Target, a restriction endonuclease type IV Mrr domain-containing protein from the TACK group (possibly a single domain): MSCKDANGESVIVQYKRYTSQKVSSPEIQKFIGMMITEYKAKKGIYITTTDFTKPARELAIKHGIELWNGAKIAKLLIEQRKKMQREKSFKPSNLSS

Starting nanobody: QVKLEESGGGSVQAGGSLRLSCAASGHISLIFSMGWFRQVPGKEREGVARIFTIFGLPWYADSVRDRFTISQDNAKNTVYLQMNSLKLEDTAIYYCTLDEIYFFSGFRDERVWGQGTQVTVSS

Backbone model:
């Protein structure tokens, strides 16, 4: 998935859904390779439902990669739910409280 | 500026089907969700369906569950609403909406709204 930042620069996004495994540095290395060779992008976001190992985080920082773990995802969904509740005309049935 | 191109509305008989499309263009940040609200004139808007496009997670209003299906084509920044087994009460103006999340930050202050597409179901 690709998008652009505020300056029009390409940003590459990857989402990996895991049940327990943390994302390791080899997975971040593969993502960096794809960013550079296929998309020629200098920025990326790597998203996982679990977390990242310390080496993976250190590698991501060096290469301008933002990391979203399960806690970040949960925070974003909670913020979206609050926004939808403030809009009186919308209540999603799957997430009604 | 983000723009929404809506299509697929029209008239059908009860029990029929329609497919709505909504394509996003011009966005600078990450699309967090896309979906539809609907409004019958003189009534409040109500949420119909939404998909959290990064996660592929759909949400549906109870009144449309099991009849409507929301899906996405991320390569085209497009979402589709397949509306089956349509009922008279589904008659409304359907508005595509989009929420962005700013790169390395939170949500936009305002939801982006399309111009609306009429759906009319007759007996």
């Amino acid at each position: 998935m690709s998008c652009k930042d505020a300056n029009g620069e390409s940003v590459i996004v990857q989402y990996k859904r895991y049940t327990s495994q943390k994302v390791s540095s080899p997975e971040i290395q593969k993502f960096i390779g794809m960013m550079i060779t296929e998309y020629k992008a200098k920025k990326g976001i790597y998203i996982t439902t679990t977390d990242f190992t310390k080496p993976a985080r250190e590698l991501a920082i060096k290469h301008g990669i933002e990391l979203w773990n399960g806690a970040k995802i949960a925070k974003l969904l909670i913020e979206q739910r609050k926004k939808m509740q403030r809009e009186k005309s919308f209540k999603p049935s799957n997430l009604s409280s | 500026q983000v723009k929404l191109e809506e299509s697929g509305g029209g008239s059908v008989q009860a029990g029929g089907s329609l497919r709505l499309s909504c394509a996003a263009s011009g966005h600078i940040s990450l699309i967090f969700s896309m979906g539809w609200f609907r409004q019958v004139p003189g009534k409040e808007r109500e949420g119909v369906a939404r998909i959290f496009t990064i996660f592929g997670l759909p949400w549906y209003a109870d009144s449309v569950r099991d009849r409507f299906t929301i899906s996405q084509d991320n390569a085209k920044n497009t979402v589709y609403l397949q509306m089956n087994s349509l009922k008279l009460e589904d008659t409304a103006i359907y508005y595509c909406t989009l929420d962005e999340i700013y790169f390395f930050s939170g949500f936009r202050d305002e939801r982006v709204w399309g111009q609306g597409t009429q759906v009319t179901v007759s007996s």

The site combines a strand surface, including target C3, V11, Y15, I45 and W68, with a helical face carrying target I73, L76, L77, Q80, K83 and M84. Residues are numbered sequentially, without an antibody scheme, and every substitution is in the binder. All complexes are modeled, so structures and binding outcomes alike are predictions rather than measurements. The baseline is the best design so far.

## Variant 1: D99E

In CDR3, D99 hydrogen-bonds to target Q80 and forms a salt bridge with K83. Lengthening it leaves the design about level with the baseline in silico. Glutamate keeps both interactions, suggesting that either acid fits. D99 stays.

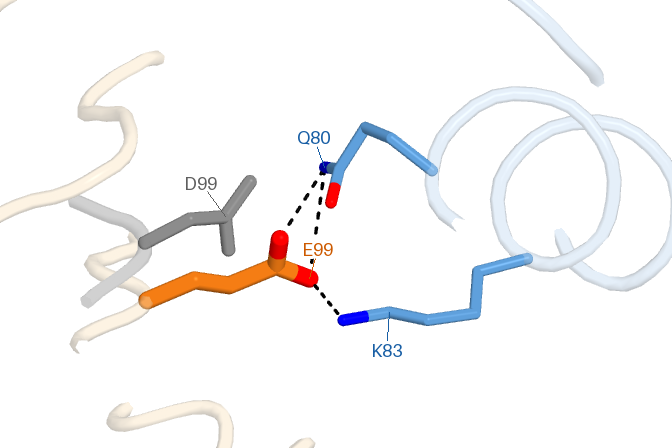
D99E beside target Q80 and K83, with the old side chain gray, the new one orange and target residues blue. Here and below, any dashes link polar atoms that lie close in one sampled model; only those that persist from model to model count as bonds in the text.

## Variant 2: I28F+I54Y+F103G

I28 in CDR1 grazes target K4, I54 in CDR2 rests against W68, and F103 in CDR3 meets D5, V11, K43 and I45. The variant underperforms in silico and cannot be placed reliably. Glycine removes a hydrophobic side chain and may loosen CDR3, but either new ring could also contribute.

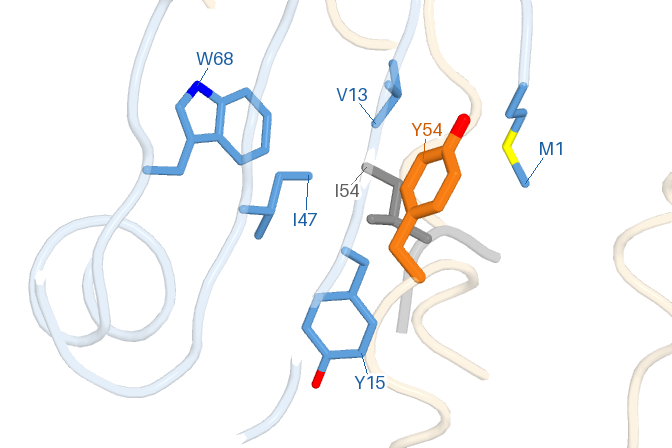
I54Y with target M1, V13, Y15, I47 and W68.

## Variant 3: I28R+F32T+P58Q

I28 brushes target K4, F32 in CDR1 lies against L76 and Q80, and P58 in CDR2 has no consistent partner. This combination underperforms in silico. Its binding geometry is uncertain, leaving no contacts to explain the result.

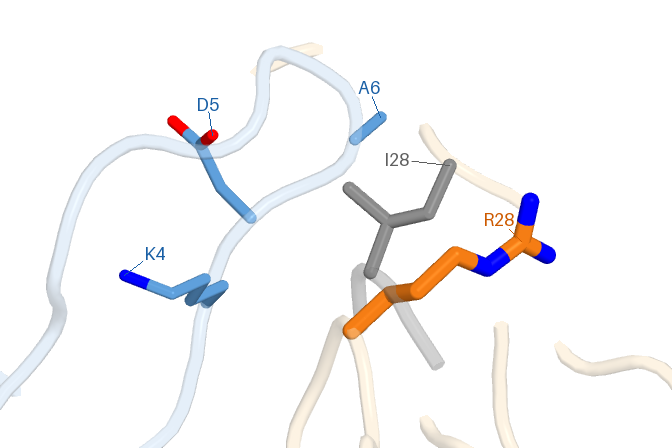
I28R near target K4, D5 and A6.

## Variant 4: F55Y+F104Y

Both rings gain a hydroxyl. F55 in CDR2 sits among target Y15, I73 and L77, while F104 in CDR3 contacts E66 and hydrogen-bonds to it through the backbone. In silico, the pair underperforms, with no dependable placement. Burying an unpaired hydroxyl may be costly at either position.

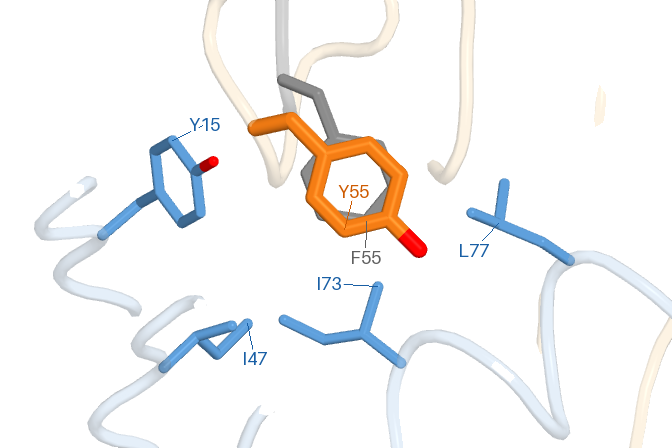
F55Y among target Y15, I47, I73 and L77.

## Variant 5: F55Y+D99N

The tyrosine in the patch formed by target Y15, I73 and L77 now accompanies removal of the charge that pairs with K83. The variant underperforms in silico, again without a trustworthy complex. The recurring F55Y is suspect, though neither variant isolates it.

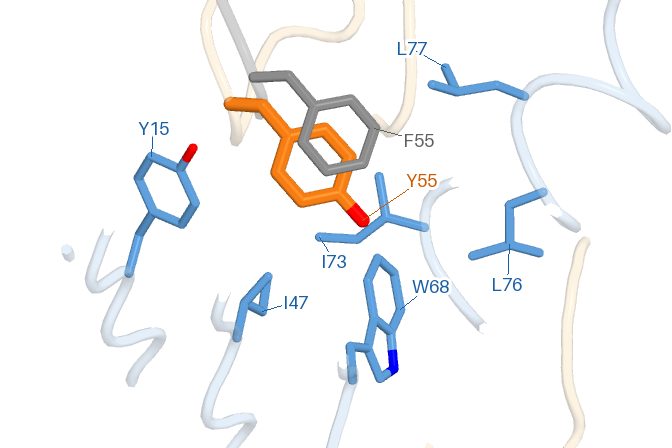
F55Y with target Y15, I47, W68, I73, L76 and L77.

## Variant 6: L30A

L30 in CDR1 contacts target C3 and W68. Trimmed to alanine, it outperforms the baseline in silico. A30 retains C3, and the binder repositions: Y102 reaches target D5, F103 reaches I47 and R50 reaches M84, while the polar bonds from S33 and D99 to the helix disappear. The smaller residue probably allows a better seat on the strands. L30A is carried forward.

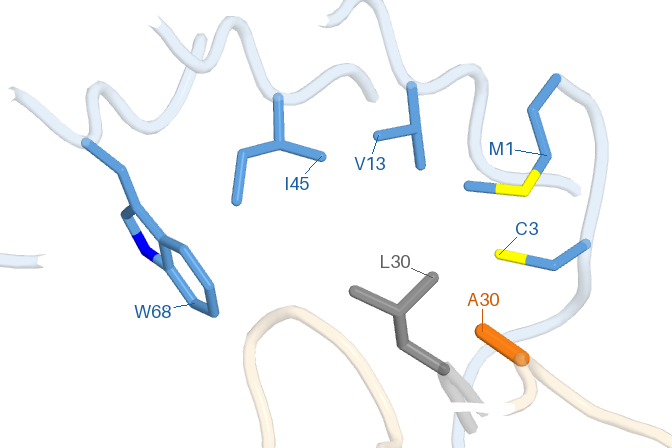
L30A with target M1, C3, V13, I45 and W68.

## Variant 7: R50S+F103P

R50 in CDR2 touches target M84, and F103 now spreads across C3, V11, V13, I45, I47 and W68. The double substitution outperforms in silico. S50 keeps M84, and P103 meets target C3, K4, D5, V11 and I45. Binder I31 gains target W68, and S33 recovers its bond to Q80. Proline may stiffen CDR3 while making room for I31, although R50S could share the credit. Both are kept.

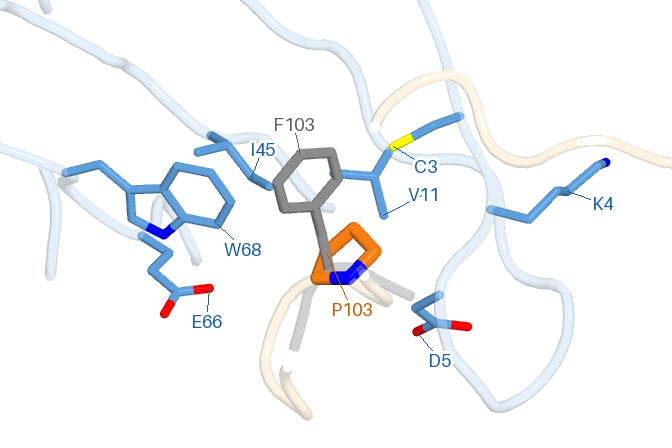
F103P with target C3, K4, D5, V11, I45, E66 and W68.

## Variant 8: F32S+F107P+D109Q

F32 now has no stable contact. In CDR3, F107 lies along target E79, Q80 and K83, and D109 skims K83. Together the substitutions outperform the baseline in silico. None of the new residues holds a contact, but binder A30 gains a backbone hydrogen bond with target S2, and I31 gains I45. The benefit seems indirect, perhaps through loop shape. All three enter the baseline.

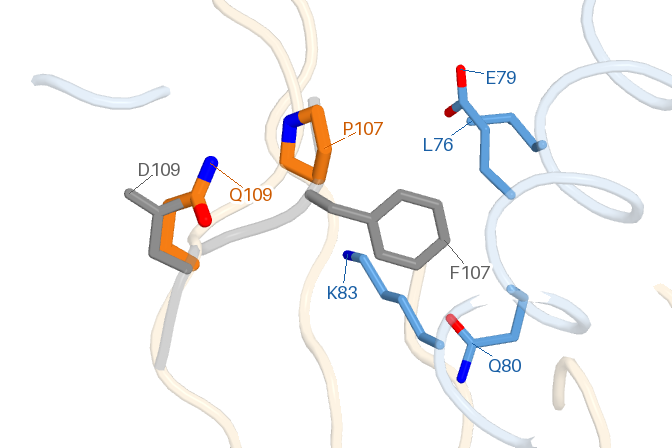
F107P and D109Q near target L76, E79, Q80 and K83.

## Variant 9: I31F+Y102K+S105V

I31 in CDR1 nestles among target C3, V13, I45 and W68. In CDR3, Y102 covers target K4, D5 and A6, and S105 grazes A6. This variant underperforms by a wide margin in silico. F31 trades W68 for D5 and V11, K102 keeps only A6, V105 makes no lasting contact, and the backbone bond to target S2 breaks. A ring may be too large for isoleucine's niche.

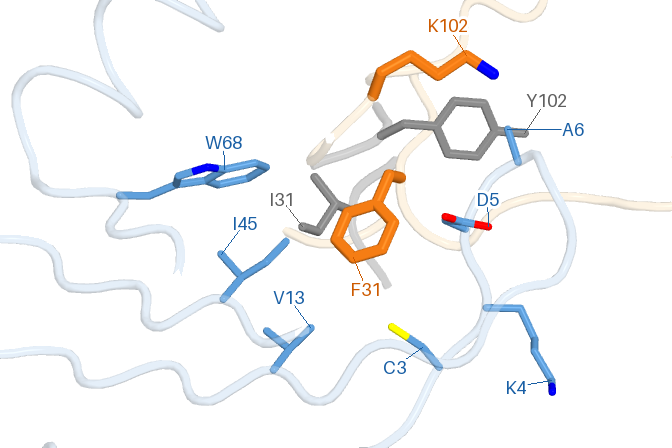
I31F and Y102K with target C3, K4, D5, A6, V13, I45 and W68.

## Variant 10: S33Q+Y102M+P107R

S33 in CDR1 hydrogen-bonds to target Q80, Y102 covers K4 through A6, and P107 has no partner. In silico, the variant underperforms. Q33 touches Q80 without the bond, M102 loses K4, and R107 finds nothing. Binder D99 gains a salt bridge with target K83 but loses its bond to Q80. Losing tyrosine's broad ring may be part of the cost.

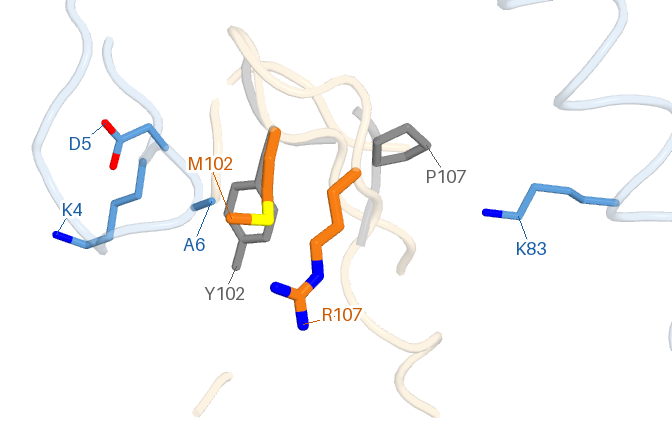
Y102M and P107R with target K4, D5, A6 and K83.

## Variant 11: P103F+P107R+Q109E

P103 contacts target C3 and V11, while P107 and Q109 have no regular partners. The set underperforms in silico. R107 and E109 remain unengaged. F103 adds target I45 and W68, but binder I31 loses C3 and I45, and A30 loses its bond to S2. The ring appears to compete with CDR1 for the same surface.

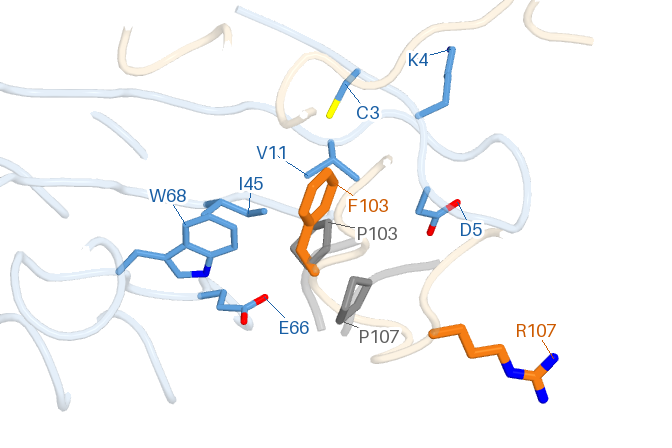
P103F and P107R, shown with target C3, K4, D5, V11, I45, E66 and W68.

## Variant 12: S33D+I54L+S105R

S33 bonds to target Q80, I54 touches M1 and Y15, and S105 brushes A6. The result underperforms in silico. D33 preserves the bond and R105 reaches target D5 and N7, but L54 loses Y15. The binder moves, and CDR1 gives up contacts with target M1, S2 and C3, which may outweigh the gains.

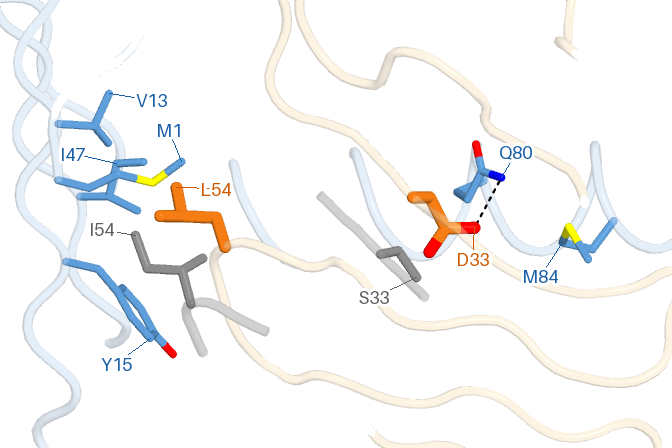
I54L and S33D with target M1, V13, Y15, I47, Q80 and M84.

## Variant 13: P103V+R111S

P103 rests against target C3 and V11, and R111 in CDR3 hydrogen-bonds to the backbone of K83. In silico, this pair underperforms heavily. S111 still bonds to K83, but the binder reorients, V103 disengages, and CDR1 loses contacts with target M1, S2 and C3. Valine resembles proline in size, so the missing backbone constraint may matter, though R111S could also be responsible.

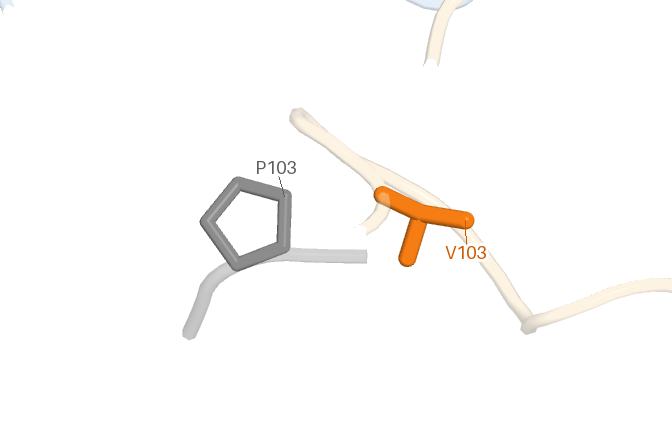
P103V, with the old binder overlaid on the new pose and no target residue near enough to draw.

## Variant 14: A30Y+I31D+F52Y

A30 contacts target M1 and bonds to S2, I31 fills its hydrophobic niche, and F52 in CDR2 lies against L76, L77 and Q80. The variant severely underperforms in silico. In a rearranged complex, Y30 spreads over target C3, V11, I45 and W68 and bonds to the K4 backbone. D31 makes no stable contact, and Y52 loses L77. Aspartate is probably too costly to bury where isoleucine sat, and Y30 apparently cannot compensate.

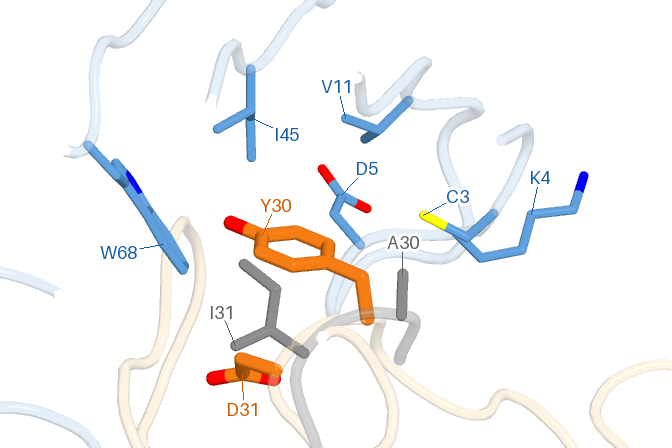
A30Y and I31D with target C3, K4, D5, V11, I45 and W68, the old binder overlaid on the new pose.

## Variant 15: S33D+P103F+P107L

S33 bonds to target Q80, P103 touches C3 and V11, and P107 is free of the target. These substitutions underperform in silico. D33 keeps the bond, but neither F103 nor L107 engages. CDR1 again loses contacts with target S2, C3 and I45, consistent with the prolines shaping CDR3 to accommodate it.

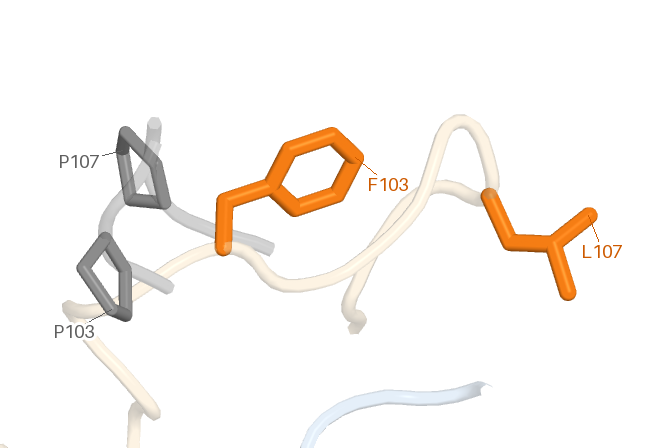
P103F and P107L, with the old binder overlaid on the new pose and no target residue within drawing range.

## Variant 16: F55N+I101L+Y102N

F55 contacts target Y15, I47 and I73, I101 in CDR3 contacts W68 and L76, and Y102 covers K4 through A6. The variant underperforms the baseline in silico. N55 retains only Y15, and L101 merely skims W68 and Q80. N102 touches target C3 and bonds to the K4 backbone, but that probably cannot repay the lost hydrophobic packing.

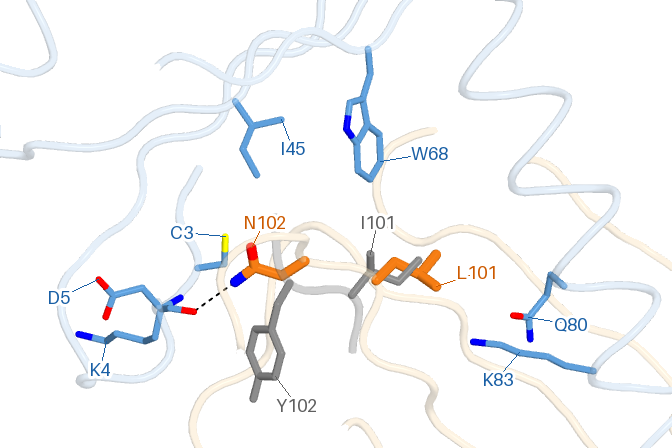
Y102N and I101L with target C3, K4, D5, I45, W68, Q80 and K83.

## Variant 17: S33P+I54V+F55M

S33 bonds to target Q80, I54 touches M1 and Y15, and F55 meets Y15, I47 and I73. In silico, the combination outperforms the baseline. P33 stays against Q80 without the bond, while binder S50 gains one to that residue. V54 exchanges Y15 for I47, M55 keeps the ring's partners, and P103 gains target D5 and I45. Compact or flexible nonpolar side chains may let CDR2 settle better, though the contributions cannot be separated. All three are adopted.

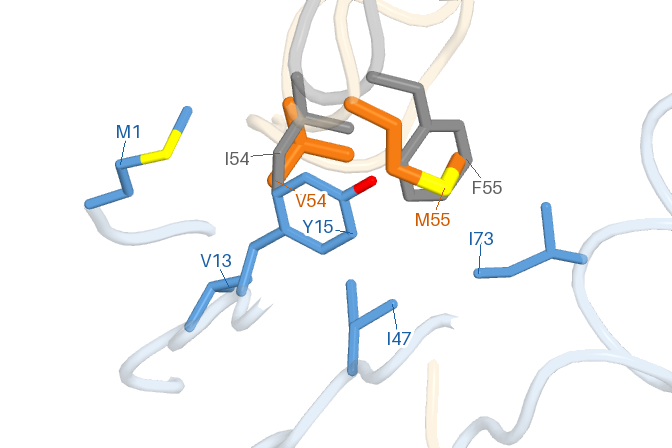
F55M and I54V with target M1, V13, Y15, I47 and I73.

## Variant 18: T53N+V54L+P103F

T53 in CDR2 has no regular partner, V54 touches target M1 and I47, and P103 meets C3, D5, V11 and I45. The variant underperforms sharply in silico. N53 stays unengaged, and L54 swaps its partners for Y15. F103 reaches target W68, while binder I31 loses C3 and V13 and A30 loses its bond to S2. The added bulk probably displaces CDR1.

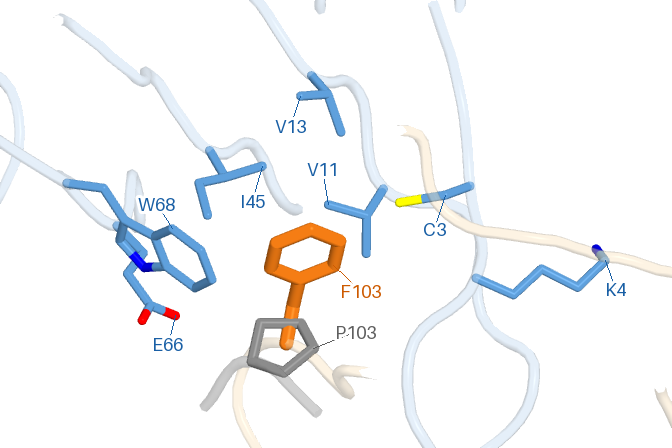
P103F with target C3, K4, V11, V13, I45, E66 and W68.

## Variant 19: I31L+L57Y+F104K

I31 contacts target C3, V13, I45 and W68, and L57 in CDR2 touches L77. F104 lies across target V11, K43, G64, I65 and E66, with a backbone bond to E66. In silico, this set greatly underperforms. Y57 gains I73 and a hydrogen bond to Y15, but L31 keeps only V13 and W68, and the bond to S2 disappears. K104 gives up the ring's contacts and sits near target K43, where the positive charges likely repel.

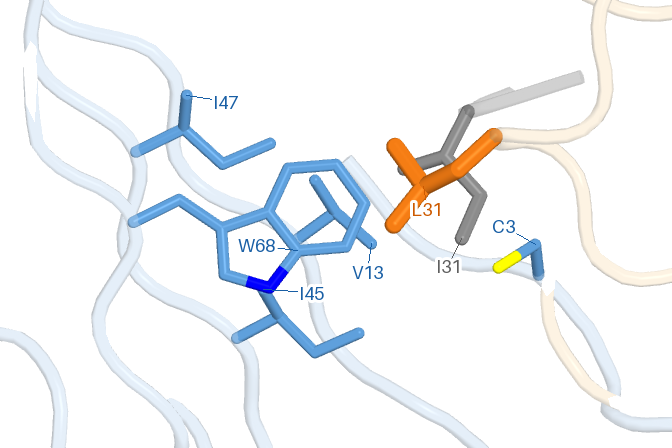
I31L with target C3, V13, I45, I47 and W68.

## The resulting design

Variant 17 is the best overall, carrying L30A+F32S+S33P+R50S+I54V+F55M+F103P+F107P+D109Q. It far outperforms the starting nanobody in silico, and its interface is modeled with confidence.

Final sequence: QVKLEESGGGSVQAGGSLRLSCAASGHISAISPMGWFRQVPGKEREGVASIFTVMGLPWYADSVRDRFTISQDNAKNTVYLQMNSLKLEDTAIYYCTLDEIYPFSGPRQERVWGQGTQVTVSS

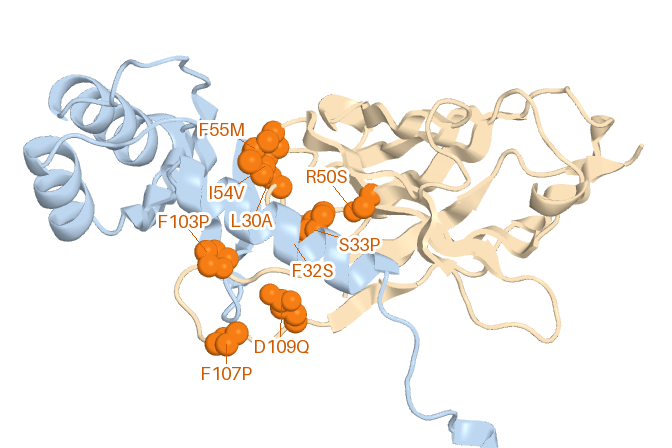
The whole final complex, with the target pale blue, the binder pale orange and side chains that differ from the start as orange spheres.

## What the target wants

On the strands, the predictions favor close fit over bulk. A small residue at binder position 30 is the only improvement tested alone, and A30 ultimately pairs with the target S2 backbone. Isoleucine at 31 suits target C3, V13, I45 and W68, with proline at 103 alongside. Aromatic Y102 covers target D5 and A6, and F104 spans V11, K43 and G64 through E66. Nonpolar V54 and M55 fit the patch formed by target M1, Y15, I47 and I73.

On the helix, the favored design sets binder F52, L57, W59 and framework F37 against target L76, L77 and M84. Binder S50 and D99 hydrogen-bond to target Q80, with P33 beside it, while Q109 and R111 bond to K83. Proline at 107 is retained without touching the target.

The predictions, mostly from combined substitutions, argue against replacing I31, P103 or Y102, against tyrosine or asparagine at 55 and leucine at 54, and against a positive charge at 104. Above all, they disfavor new contacts that come at the expense of CDR1's hold on the target's first strand.